# A nanobody against a Flavobacteriaceae excisionase-family DNA-binding protein

The target was an excisionase-family DNA binding domain-containing protein from Flavobacteriaceae: MEEKDLIRACIKAQAIYDANNTCLSVAECAKWLGVHNDTVLRRLQDSKIKGTLIGRVWSIPKIQFLDKIMKDWK

The starting nanobody, numbered sequentially along its chain, was: QVQLVESGGGLVQSGDSLRLSCTASGRSISSLFMGWYRQAPGKRRELVADIDPDGDTTYADSVKGRFTISRDNTKDTVYLQMNSLKPEDTAVYYCNAFSQSTGEEYWGKGTQVTVSS

The two are predicted to dock like this:
Amino acid sequence: MEEKDLIRACIKAQAIYDANNTCLSVAECAKWLGVHNDTVLRRLQDSKIKGTLIGRVWSIPKIQFLDKIMKDWK
Amino acid sequence: QVQLVESGGGLVQSGDSLRLSCTASGRSISSLFMGWYRQAPGKRRELVADIDPDGDTTYADSVKGRFTISRDNTKDTVYLQMNSLKPEDTAVYYCNAFSQSTGEEYWGKGTQVTVSS
């Protein structure tokens, strides 16, 4: 295993750890995914994006988008 | 990257059946949520039916019992069987694909369905 492969694995592990501790608002999720807020809201309403509605505010765990997190680190 | 192509639309009479097809290219649909939406003139685009990667389906109340969504992952194709069509089903029907793990969403160009009385 080459040193550069070990460094990449560590960076990927850090990204997963950070995502596991991060929840996004609708606006933050939309900006990060590159979509309109309404797309995020529609997918929350049909449960294809997982989230918790706390009062009037959505909390969206970032870790559910694992394949995007991995693509962003390539 | 992913392209969705709808087919099977047309002009039919009230009470007729149509089957819409949506074929994906660029990736497998096996991990995608697939769905059909429709938009009539002057109205917002609305969900008609969707099917998750495990085959679980959801339908709009207005089409329950008349429409059936299905998927064939070996052909990367999703179908909408529309029975007992009504004039109010007249719309452009759009195929939709969503990747839960990337947040990516894809739309087809749409196919016209017109139901005459």

All structures and effects described here are computed predictions, unverified by experiment.

## 1. T102L

On this prediction, T102L would make binding stronger. The starting nanobody could not be placed reliably on the target, whereas the new CDR3 leucine rested against target D67 and K68. Its larger, nonpolar side chain may have suited the carbon portions of those charged residues. This design became the reference, the best so far and the basis for further mutation.

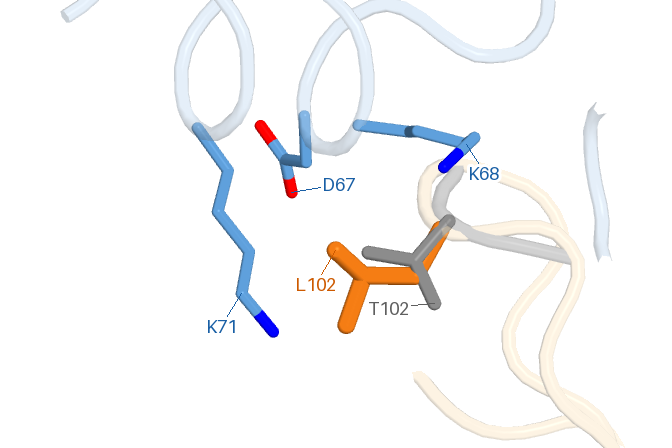
T102L is shown with target D67, K68 and K71, with the old side chain gray, the new one orange and target residues blue. Only one of the repeated predictions is pictured each time, with dashes for its possible hydrogen bonds; only those that persist from model to model count as bonds in the text.

## 2. Q100N/S101A

Q100N/S101A appeared to impair binding severely. In the reference's CDR3, Q100 touched target K48 and hydrogen-bonded to its backbone. S101 made backbone-to-backbone hydrogen bonds with target L66, D67 and K68, plus a further bond to D67. With one side chain shortened and the other stripped of its hydroxyl, no dependable binding geometry emerged.

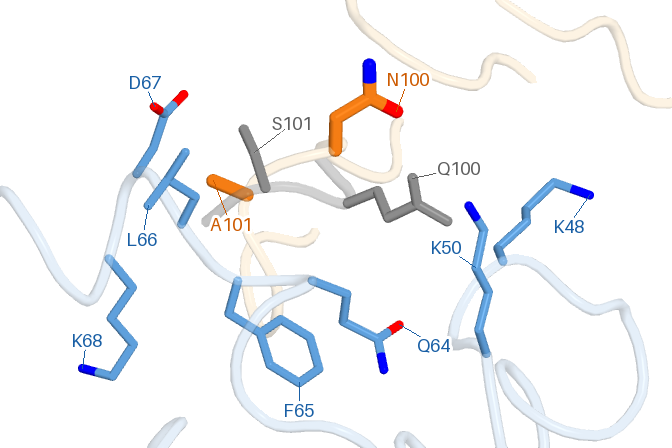
Q100N/S101A is overlaid on the reference pose near target K48 and Q64 to K68.

## 3. F98R/S101Q

F98R/S101Q seemed to diminish affinity greatly. F98, in CDR3, had lain against target R43, K48 and I49, and the variant had no settled position. Arginine might have been repelled by the basic residues, or glutamine might have crowded the serine's site; the two effects could not be separated.

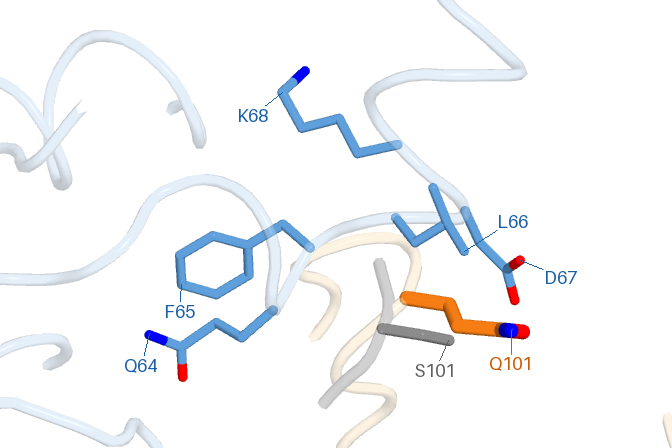
S101Q is overlaid on the reference pose beside target Q64 to K68.

## 4. S101A

With S101A alone, the binder was predicted to grip the target less well. Its placement became uncertain although alanine retains the same backbone groups, suggesting that the serine hydroxyl mattered beside target D67. The loss was smaller than in design 2, so Q100N probably added to the damage there.

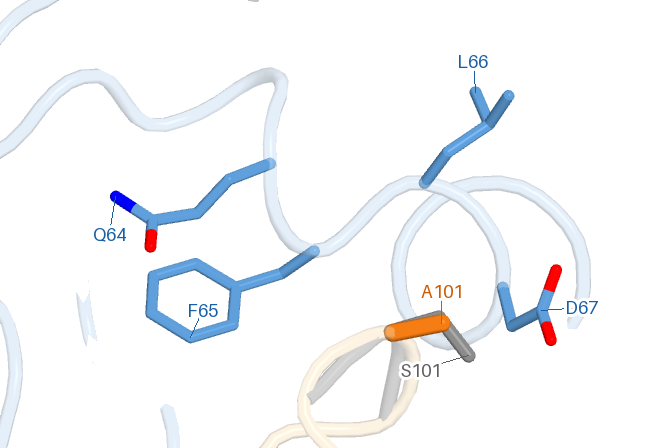
S101A is shown beside target Q64, F65, L66 and D67.

## 5. L32Y

The L32Y variant's affinity probably sank below the reference's. L32, in CDR1, had made no lasting contact with the target, so lost contacts could not explain why the tyrosine version failed to dock convincingly.

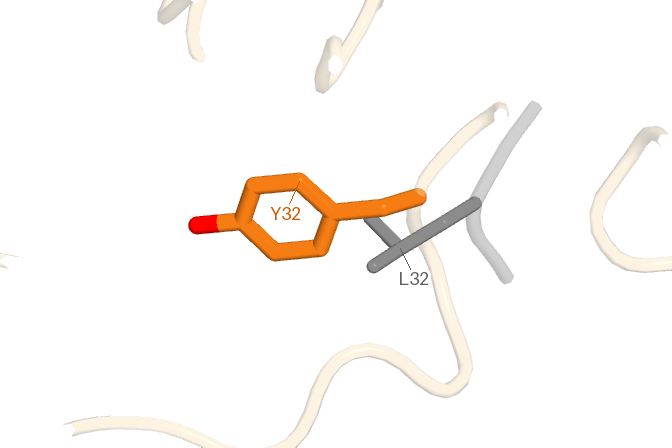
L32Y is shown with no target residue close enough to draw.

## 6. L32Y/G103F

In the modelled complex, L32Y/G103F was a strongly affinity-enhancing change. Y32 stayed clear of the target. In CDR3, G103 had only grazed target L33 and F65, but phenylalanine nestled among L33, V35, T39, R43, I49 and F65. Since L32Y alone had hurt, the gain probably came from the ring filling this largely hydrophobic pocket.

Binder Q100 also traded its hydrogen bond to the target's K48 backbone for one to Q64, while the bonds from binder N96 to target R43 and binder S101 to target L66 disappeared. Both mutations were carried into the new reference.

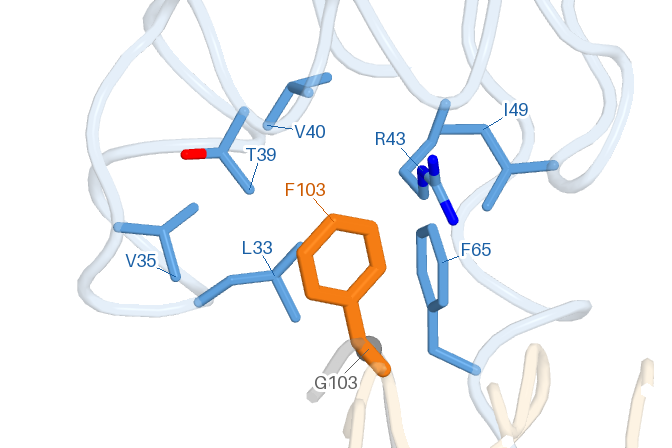
G103F is shown among target L33, V35, T39, V40, R43, I49 and F65.

## 7. F33S/S101L

On this prediction, F33S/S101L would make binding much weaker. The binder's F33, in CDR1, had leaned on target K48, and S101 had hydrogen-bonded to D67 and K68. Removing both the ring and the hydroxyl left no reliable docking arrangement, and either could have contributed.

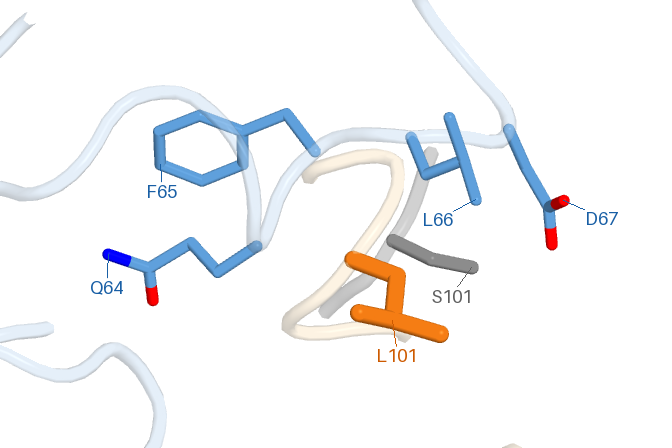
S101L is overlaid on the reference pose beside target Q64 to D67.

## 8. F33G

F33G appeared to impair binding to the target. Glycine lost the contact with target K48, suggesting that the phenylalanine ring had been a useful surface for the lysine's long carbon chain.

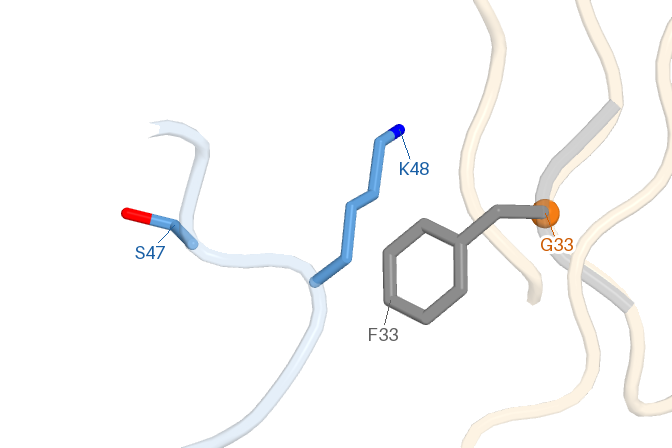
F33G is shown beside target S47 and K48.

## 9. F33K/D50N

F33K/D50N seemed to reduce affinity sharply. Binder K33 still touched target K48. In CDR2, D50's salt bridge to K48 gave way to hydrogen bonds from N50 to K48 and the target's D46 backbone, and binder N96 also bonded to K48. These additions apparently did not compensate, perhaps because one lysine now lay against another, but neither mutation was tested alone.

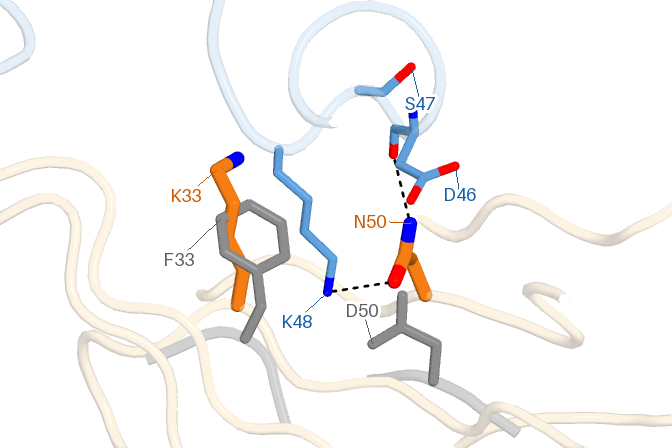
F33K/D50N is shown with target D46, S47 and K48.

## 10. I29V

With I29V, the binder was expected to grip the target about as well as before. Neither side chain at this CDR1 position touched the target consistently, which fitted the neutral result. The reference kept I29.

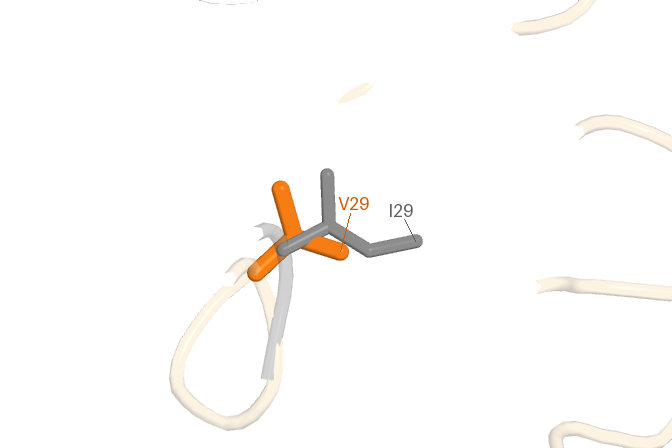
I29V is shown with no target residue within drawing range.

## 11. D50R

The D50R variant's affinity probably rose above the reference's. Arginine gave up the salt bridge and brought a positive charge near target K48, but it also lay along that lysine and hydrogen-bonded to the target's D46 backbone. Together, these contacts may have outweighed the repulsion. The backbone bond was no guarantee by itself, since N50 had made one in design 9. D50R joined the reference.

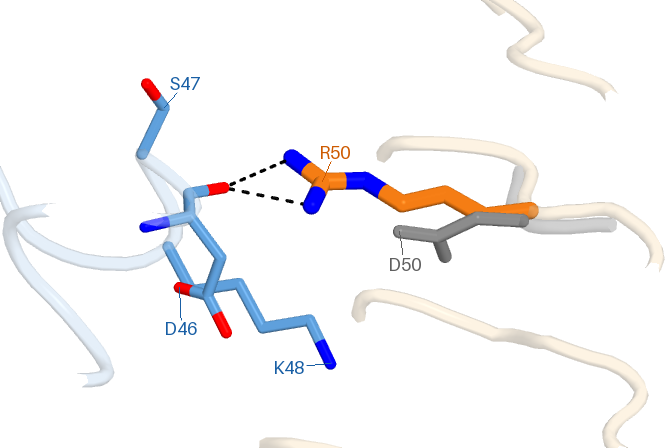
D50R is shown with target D46, S47 and K48.

## 12. L102P

L102P was predicted to be a strongly affinity-reducing change. Leucine had rested on target D67, and the proline variant could not be positioned with any certainty. Proline restricts the backbone and lacks an amide hydrogen, so it may have disrupted the hydrogen bonding around neighboring S101.

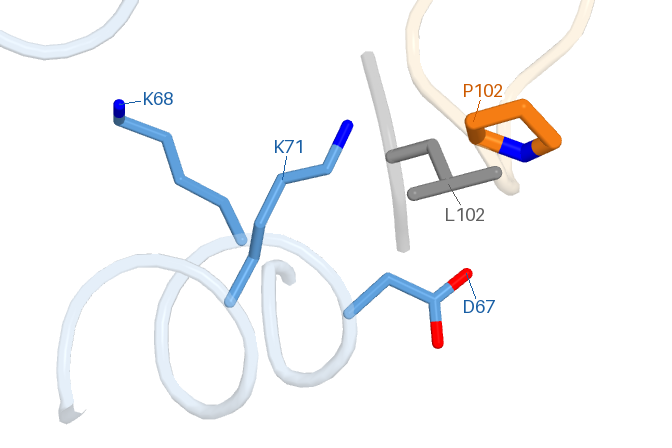
L102P is shown near target D67, K68 and K71.

## 13. Q100L

On this prediction, Q100L would weaken binding considerably. Leucine could not reproduce the glutamine's hydrogen bond to target Q64, and the binding geometry became unclear. Taken with design 2, this suggested that both polarity and reach mattered here.

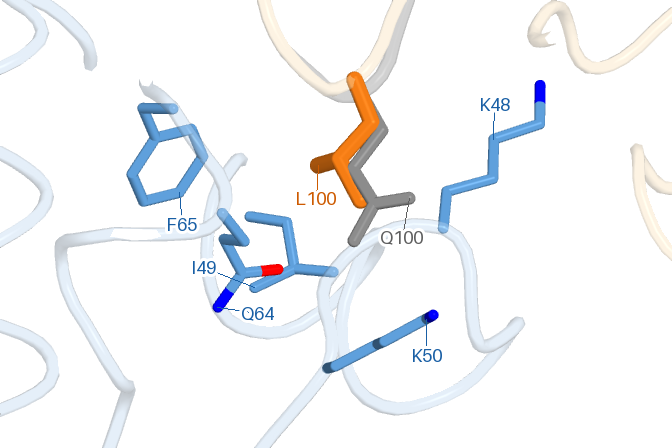
Q100L is shown with target K48, I49, K50, Q64 and F65.

## 14. F98L/L102E

F98L/L102E appeared to impair binding badly, leaving no well-defined complex. Leucine offered less surface than F98 to target R43, K48 and I49, while glutamate put a negative charge where L102 had met target D67. Either could have been responsible.

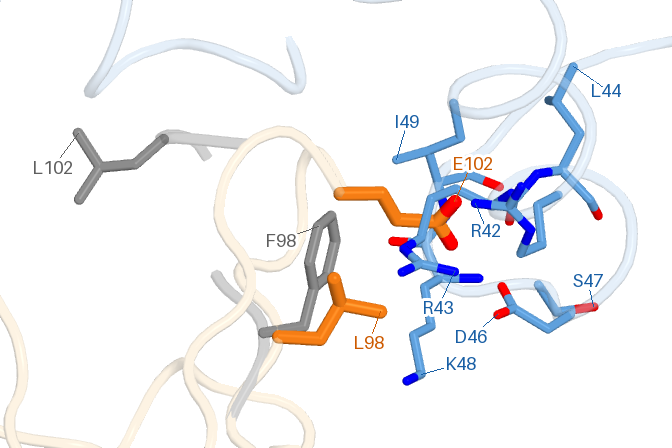
F98L/L102E is overlaid on the reference pose near target R43, K48 and I49.

## 15. F33Y/F103M

F33Y/F103M seemed to diminish affinity steeply, and the model found no trustworthy placement. Binder F103 had contacted target L33, V35, T39, V40, R43, I49 and F65, a pocket that flexible methionine might fill less well. The hydroxyl added at binder position 33, beside target K48, could also have interfered.

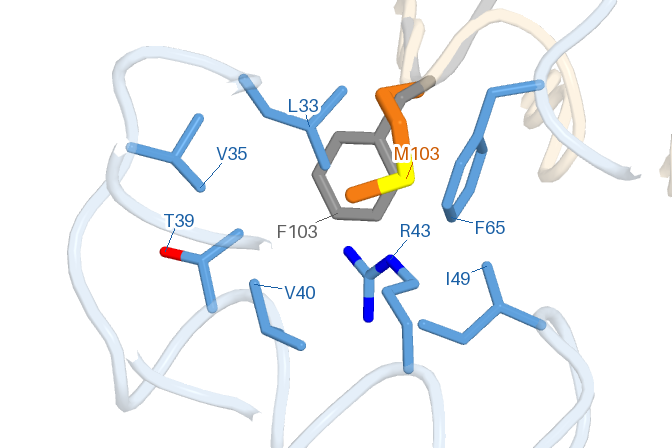
F103M is overlaid on the reference pose among target L33, V35, T39, V40, R43, I49 and F65.

## 16. F33W/L102K

With F33W/L102K, the binder was predicted to grip the target far worse. Tryptophan touched target S47 as well as K48, and lysine still lay against D67, but binder E104 lost its salt bridge to target K71. The bulkier ring or the added positive charge may have disturbed the fit.

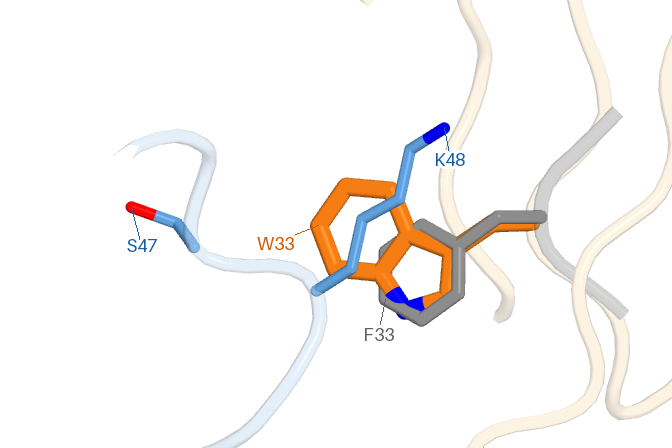
F33W is shown beside target S47 and K48.

## What the predictions favor

The best design was design 11, which carried L32Y/D50R/T102L/G103F. It had a confidently modelled interface and was predicted to bind far better than the start.

Its sequence was: QVQLVESGGGLVQSGDSLRLSCTASGRSISSYFMGWYRQAPGKRRELVARIDPDGDTTYADSVKGRFTISRDNTKDTVYLQMNSLKPEDTAVYYCNAFSQSLFEEYWGKGTQVTVSS

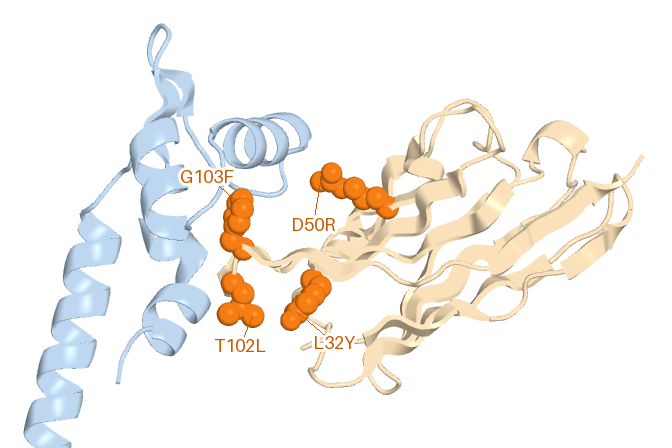
The final complex is shown with the target pale blue, the binder pale orange and the side chains that differ from the start as orange spheres.

CDR3 carried most of the interface. The predictions favored a large hydrophobic ring at binder position 103, in the pocket lined by target L33, V35, I49 and F65. Along the target's helical stretch from Q64 to K71, they favored glutamine at 100 for Q64, a small hydroxyl-bearing serine at 101 and a nonpolar leucine at 102 for D67. Binder E104 supplied an acidic partner for K71.

Around target K48, they favored phenylalanine at binder positions 33 and 98 and a long arginine at 50, even over a salt bridge. Binder positions 29 and 32 made no lasting contact, and Y32 showed no benefit of its own.

The clearest changes to avoid were glycine at binder position 33, leucine at 100, alanine at 101 and proline at 102. Charged residues at 102 and replacements for F98 or F103 also fared poorly in the predictions, though they were tried only alongside other mutations.